Mutational analysis of a minibinder against osmotically inducible protein C

Target, osmotically inducible protein C from Listeriaceae: MELVKNGKVLELVHPNGNWTLIKEEGFSPVQITVAAVAACSGYVYQTLLEKKRIELNDITIHTDYEQDQESAVHVLTKINVTFTVDLVDKSNQAKAEKAVHLVKDACPVAKSLDPSIEINEIVVFK

Starting binder, 88 residues: GSESVVDAAERVLELAEEGGSEDDIIDAFDEFFDDAMDDDFSAESYDAVSELMSDDDFRAALKAFFDDDDDLAEAFLSYFERNAEKNQ

Modelled complex:
């Protein structure tokens, strides 16, 4: 995996198009960290629902985050992940909601972060 | 509740020991999973479930449910152990 400099910007090299790692033109390094947690959590949740034989029509993920404005480095303090899920069988909503509580314990990206970072994962149903 | 989680765990072990079908074992484990996601059991119930989960046949049922996904299986065990410690 390679990053290259293009002007004053770093780009993550990919054959399908480089990722511009700056907020104004793409996603910042902090935003990529948050996206990695959200994506890992999404894959874990989908796999868990598959083990429980709960079929999805669709899943979308909203994420937001907070940084400590009082510190000089502005470290991450909170990551919120919201799954919006359309279940094939709506009677499974309660089971799917219970299952979401396991997700952060099974997510290697989330578990690799400083444990002081609050990671909240919730599901809503459409 | 505390009674339902122990009963669900006992059902999983019973089916695994009797050589129940894989589908029946997975269904029983799914019911146990749903009860085990609660975090308000008595210390006696956590101890009883922990003993049942140490059985080799129960462990085989757990592996069948997670389809040998060791990361999910370990996460489930860690979640349950953490909740058990909170209620000591």

The site on the target was largely helical. It combined a nonpolar patch (L48, A99, L102 and A106) with a border rich in positive charge (K51, K52, R53, K95 and K98) and the acidic D105. The binder covered it with helices 2, 4 and 5 and adjoining loops. All structures and effects described here were computed, by predicting each complex and evaluating its interface, and none was measured. Every mutation was in the binder, and each variant was compared with the parent sequence, the best design up to that point.

1. M37F replaced a methionine in helix 2 that lay against target K98. The variant was strongly disfavored by the calculation. The phenylalanine reached target H101 and L102 as well as K98, but binder D34 lost its backbone hydrogen bond with K98, and binder L72 parted from target T47 and L48. The rigid ring may have gained its local contacts by disturbing the fit elsewhere.

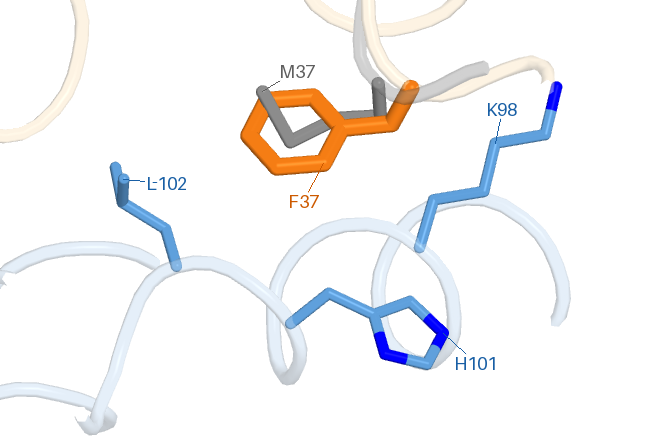
M37F beside target K98, H101 and L102, with the old side chain in gray, the new one in orange and target residues in blue. Only one of the repeated predictions is pictured each time, with dashes for its possible hydrogen bonds; the text follows the consensus of the predictions, so the two can differ.

2. E31P changed a helix 2 glutamate that formed a salt bridge with target K95. This variant scored below the parent sequence. Proline made no lasting contact, and binder F65 and L72 also lost some packing. Besides removing a complementary charge, proline lacks the amide hydrogen needed for helical hydrogen bonding, so it may have distorted the helix.

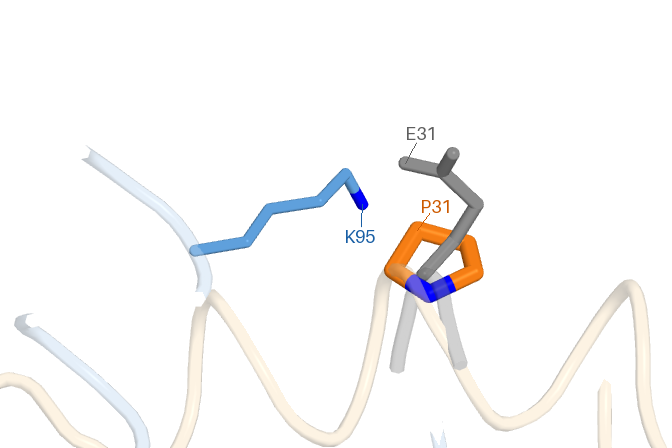
E31P shown with target K95.

3. I26H altered a helix 2 isoleucine that rested against target R53. The mutation was predicted to stabilize the complex, and the variant became the parent sequence. Histidine lay against both K52 and R53 and formed a hydrogen bond to the backbone of target K51. A ring able to combine packing with hydrogen bonding probably suited this polar edge, outweighing losses that included the salt bridge from binder D27 to R53.

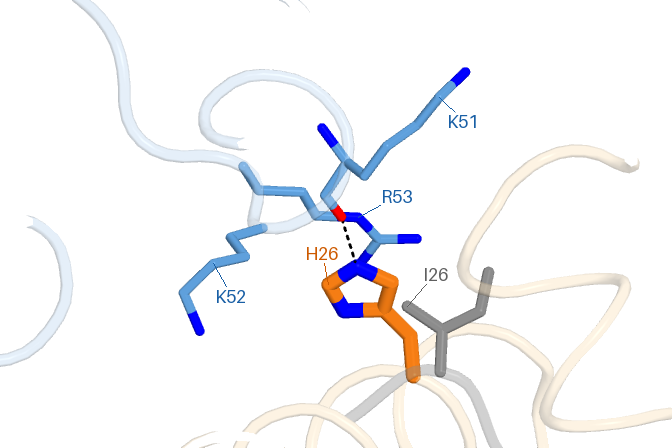
I26H with target K51, K52 and R53.

4. F66I exchanged a helix 4 phenylalanine that only grazed target L48 and K51. It was computed to be highly unfavorable. The new residue made a backbone hydrogen bond with K51, while neighboring binder F65 lost contact with that lysine. So large a penalty was not obvious from the contacts; the phenylalanine may have supported the binder's own packing.

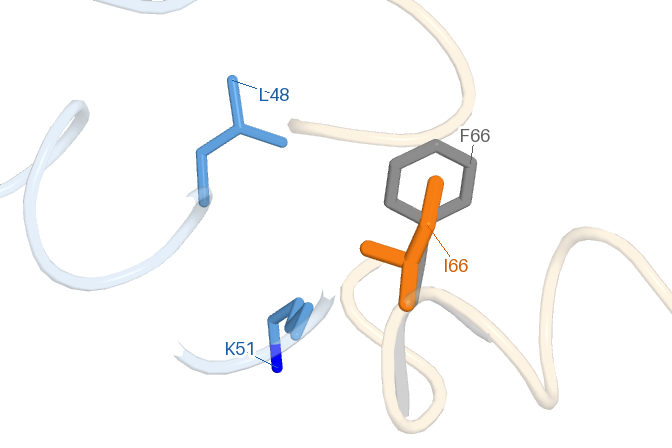
F66I near target L48 and K51.

5. F66A reduced the same lightly contacting side chain to a methyl group. This variant scored far below the parent sequence. The backbone hydrogen bond with target K51 appeared again and binder L72 gained contact with target L48, but binder E31 lost its salt bridge to K95. Since neither a branched nor a small nonpolar residue replaced phenylalanine successfully, the ring's size and shape seemed to matter.

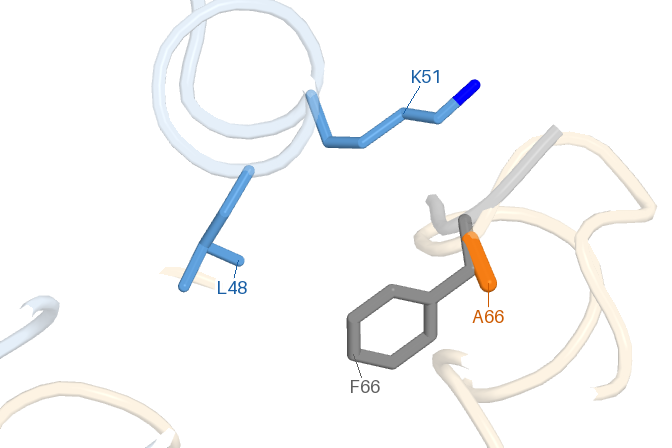
F66A near target L48 and K51.

6. D27S and F66T were introduced together. In the parent sequence, D27 in helix 2 brushed target R53, and F66 brushed L48 and K51. The pair was disfavored by the calculation. Serine had no persistent contact and threonine only a marginal one with K51. The result agreed with a need for phenylalanine at position 66, although the contribution of D27S could not be separated.

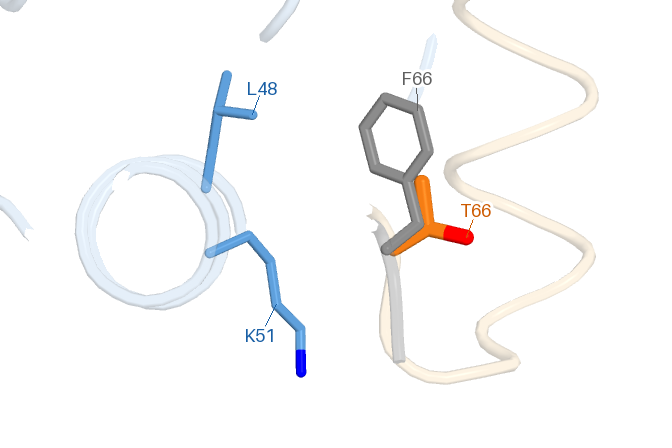
F66T, one of the paired mutations, with target L48 and K51.

7. D35N and D67Q each replaced an aspartate with an amide. D35 in helix 2 had no regular partner on the target, whereas D67, in a loop, lay against K51 and formed a salt bridge with it. The combination was computed to be favorable, and both mutations were carried forward. N35 remained out of contact, but Q67 formed a hydrogen bond with target E50. Binder M37 also reached H101 and L102, and F66 regained its backbone hydrogen bond with K51. A longer, neutral side chain plausibly suited the neighborhood of an acidic residue, though neither mutation was tested alone.

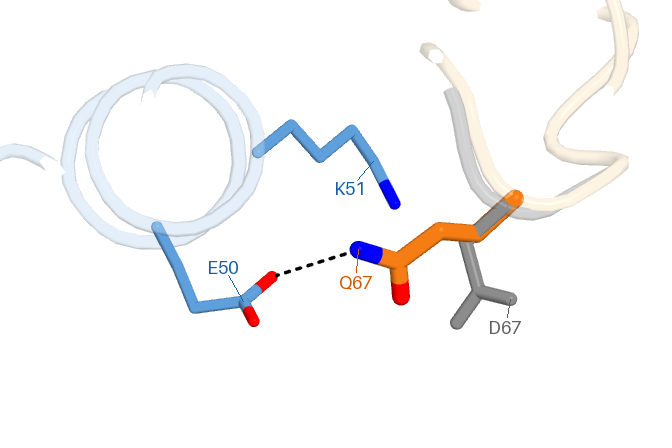
D67Q with target E50 and K51.

8. F33A was combined with R82H. F33 in helix 2 nestled among target L48, K52, A99 and L102, while R82 in helix 5 formed a salt bridge with D105. The variant was predicted to destabilize the complex greatly. Neither replacement kept a stable contact, and binder Q67 lost its hydrogen bond to E50. An emptied nonpolar pocket and a broken ion pair could each have contributed.

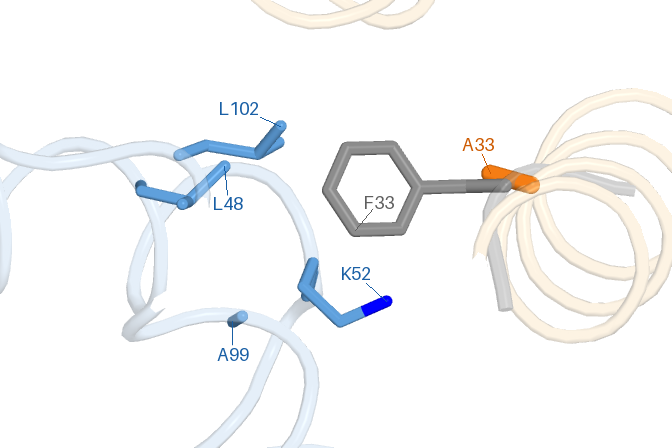
F33A with target L48, K52, A99 and L102.

9. F33Y added a hydroxyl to that same ring, and Q67H replaced the glutamine bonded to target E50. Together they scored well below the parent sequence. Y33 retained K52, A99 and L102 but lost L48, while H67 gave up E50 to lie against K51 and hydrogen-bond with it. The hydroxyl may have fitted poorly in nonpolar surroundings, but the change in the loop could also have been responsible.

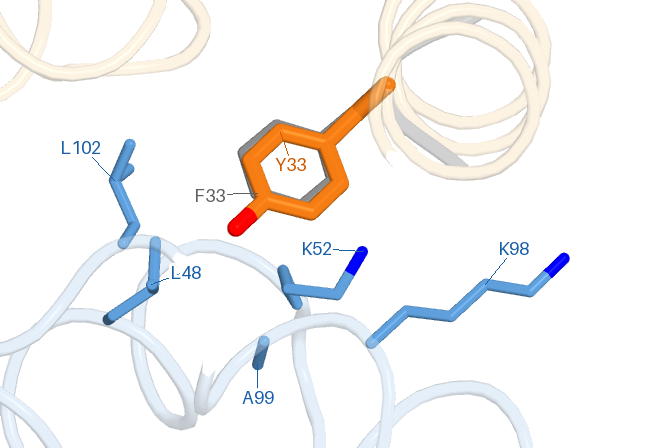
F33Y among target L48, K52, K98, A99 and L102.

10. L72Y and Y79R both lay in helix 5. L72 touched target L48 and K51, and Y79 touched H101 and L102. The calculation favored this variant, which became the parent sequence. Y72 spread across V44, T47, L48, K51 and A106. R79 lay along L102 and D105, forming a salt bridge with D105 and a hydrogen bond to the backbone of H101. Binder Q67 and D69 gained polar interactions with K51, although binder R82 came near the like-charged K111. Broader aromatic coverage and better charge pairing were both plausible sources of the gain.

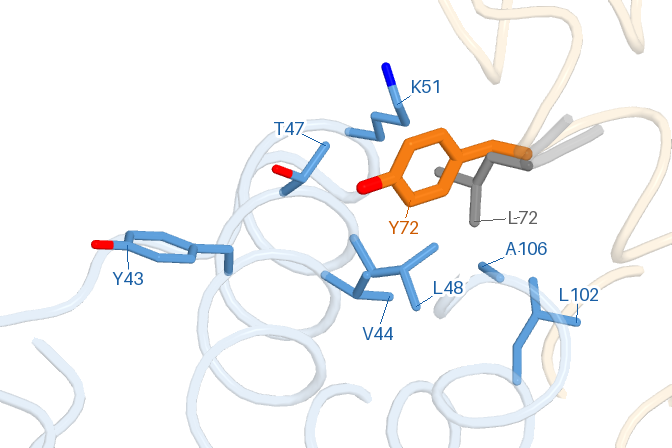
L72Y with target Y43, V44, T47, L48, K51, L102 and A106.

11. D30N removed the charge from a helix 2 aspartate that formed salt bridges with target K52 and K95. The variant scored about level with the parent sequence and was not retained. Asparagine lay against K52 and formed hydrogen bonds with its side chain and backbone. These apparently compensated for the ion pairs, suggesting that a neutral polar group could serve here.

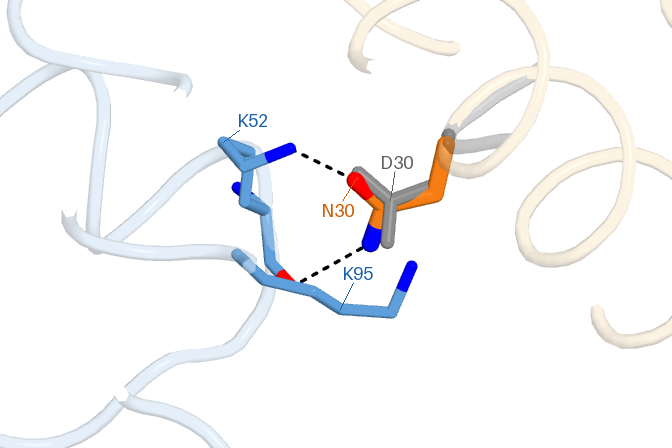
D30N with target K52 and K95.

12. D38S and F76L changed a loop aspartate paired with target K98 and a helix 5 phenylalanine resting on L102. This combination was computed to be unfavorable. Serine lost touch with the target, and leucine scarcely reached L102. Binder M37 and A75 gained contact with L102, but evidently did not offset the losses. Either the missing salt bridge or the smaller nonpolar side chain might have accounted for the decline.

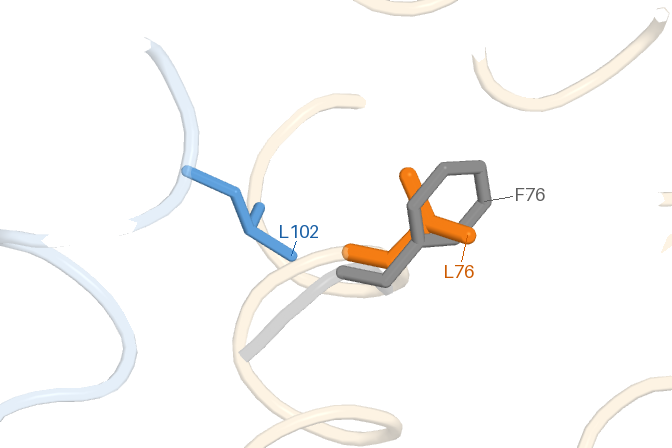
F76L beside target L102.

13. Y72R replaced the tyrosine spanning target V44, T47, L48, K51 and A106. The calculation disfavored it heavily. No reliable binding arrangement emerged, so new contacts could not be assigned. A positive charge was probably ill suited to a largely nonpolar surface bordered by a lysine.

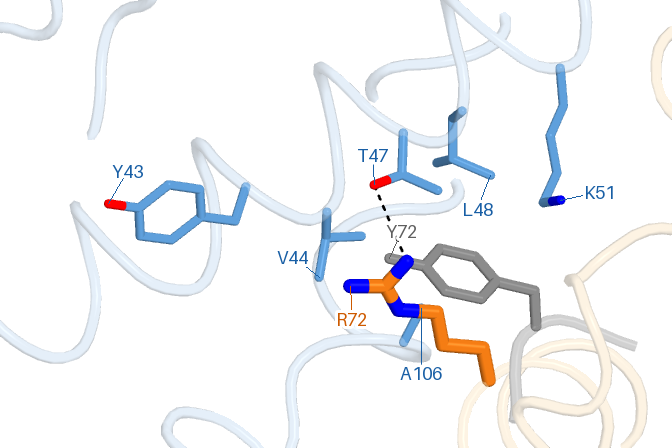
Y72R with target Y43, V44, T47, L48, K51 and A106.

14. A48E altered a helix 3 alanine that made no sustained contact with the target. The mutation was computed to be essentially neutral, and the parent sequence was kept. Glutamate found no partner either, which suggested that extra negative charge offered little when placed away from the target's basic residues.

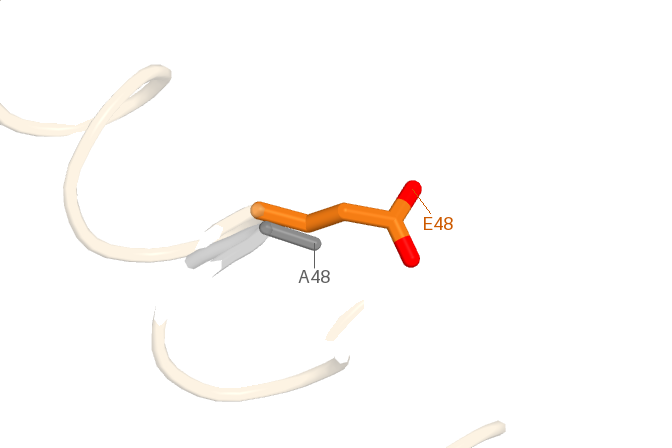
A48E, with no target residue near enough to be drawn.

15. D23E lengthened a helix 2 aspartate paired with target R53, and F65R replaced a helix 4 phenylalanine lying against K52. The variant scored far below the parent sequence. The prediction could not place this binder with confidence. Arginine beside the basic K51–R53 stretch seemed the likelier cause, since D23E preserved charge, but the two effects were not isolated.

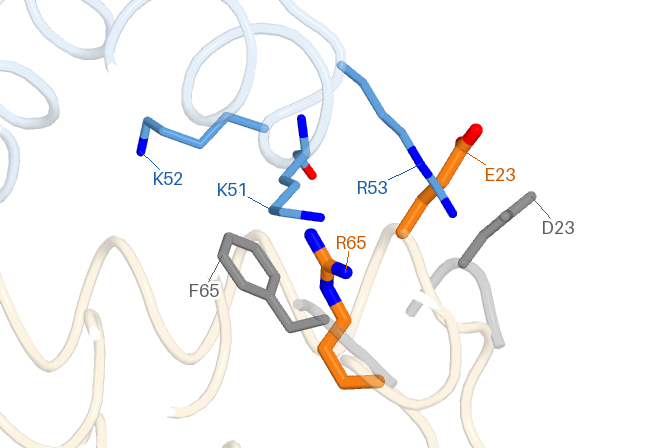
F65R and D23E laid onto the earlier design's pose, with target K51, K52 and R53.

16. F65H and Q67R replaced the phenylalanine against target K52 and the glutamine now hydrogen-bonded to both E50 and K51. They were predicted to destabilize the complex markedly. H65 formed a hydrogen bond with K52, and R67 formed one with the backbone of E50 but approached the positive R53. Binder H26 lost its hydrogen bond to K51, and binder E31 and D34 lost salt bridges to K95 and K52, respectively. Charge repulsion and lost aromatic packing may have unsettled this side of the interface.

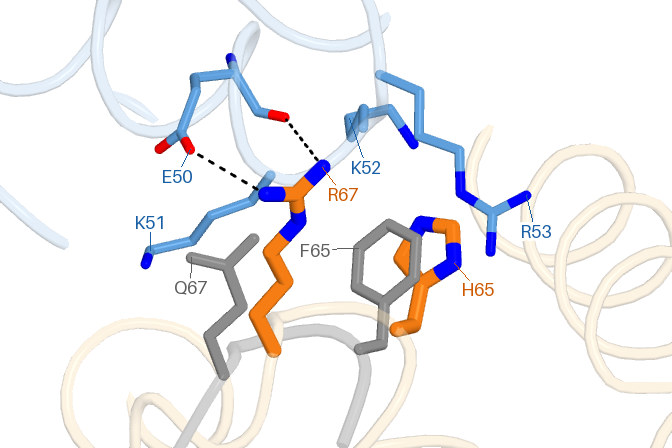
Q67R and F65H with target E50, K51, K52 and R53.

17. F66Y was paired with A75E. F66 by now touched target K51 and L102, with a backbone hydrogen bond to K51, and A75 in helix 5 sat against D105 and A106. The pair was computed to be very unfavorable. Y66 kept its interactions with K51 but lost L102. E75 gained a salt bridge to K111 while remaining against the acidic D105, and binder R79 lost its packing there. Crowded negative charges, poor tolerance of a hydroxyl at position 66, or both may have outweighed the new ion pair.

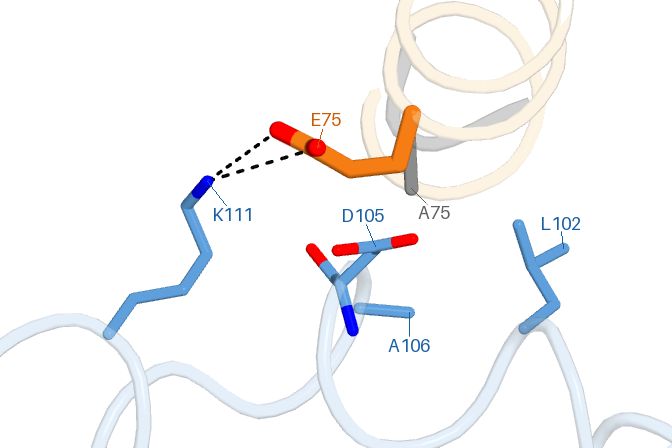
A75E with target L102, D105, A106 and K111.

The best design overall was variant 10, carrying I26H, D35N, D67Q, L72Y and Y79R. It scored far above the starting binder, and its interface was predicted with confidence.

Final binder: GSESVVDAAERVLELAEEGGSEDDIHDAFDEFFDNAMDDDFSAESYDAVSELMSDDDFRAALKAFFQDDDDYAEAFLSRFERNAEKNQ

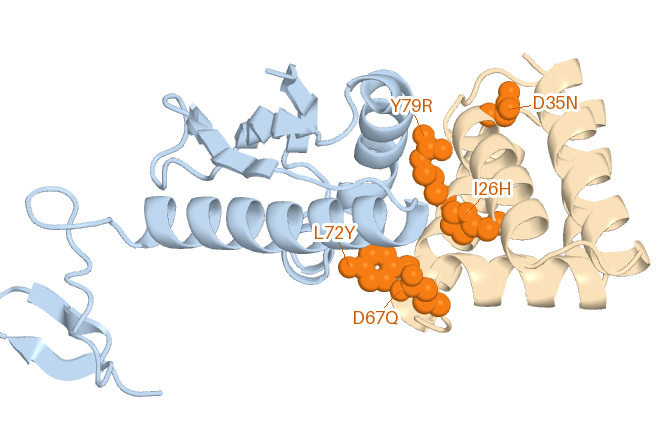
The whole final complex, with the target in pale blue, the binder in pale orange and side chains differing from the start as orange spheres.

For this target, the predictions favored aromatic coverage of the nonpolar patch, surrounded by complementary polar groups. Binder F33 and F76 covered target L102, Y72 extended over V44, T47, L48 and A106, and F65 and F66 lay against K52 and K51. Every variant that replaced one of these phenylalanines scored lower, though only position 66 was changed on its own. At position 37, flexible methionine was preferred to phenylalanine.

At the basic border, the favored design used acidic binder residues 23, 30, 31, 34, 38 and 69, with asparagine tolerated at 30. Histidine at 26 and glutamine at 67 supplied hydrogen bonds along target E50 and K51, while arginines at 79 and 82 matched target D105. The calculations argued against proline at 31, smaller side chains at 66 and arginine at 72. Less certainly, because the mutations came in pairs, they also argued against positive charge at 65 or 67, tyrosine at 33 or 66, and glutamate at 75 beside target D105.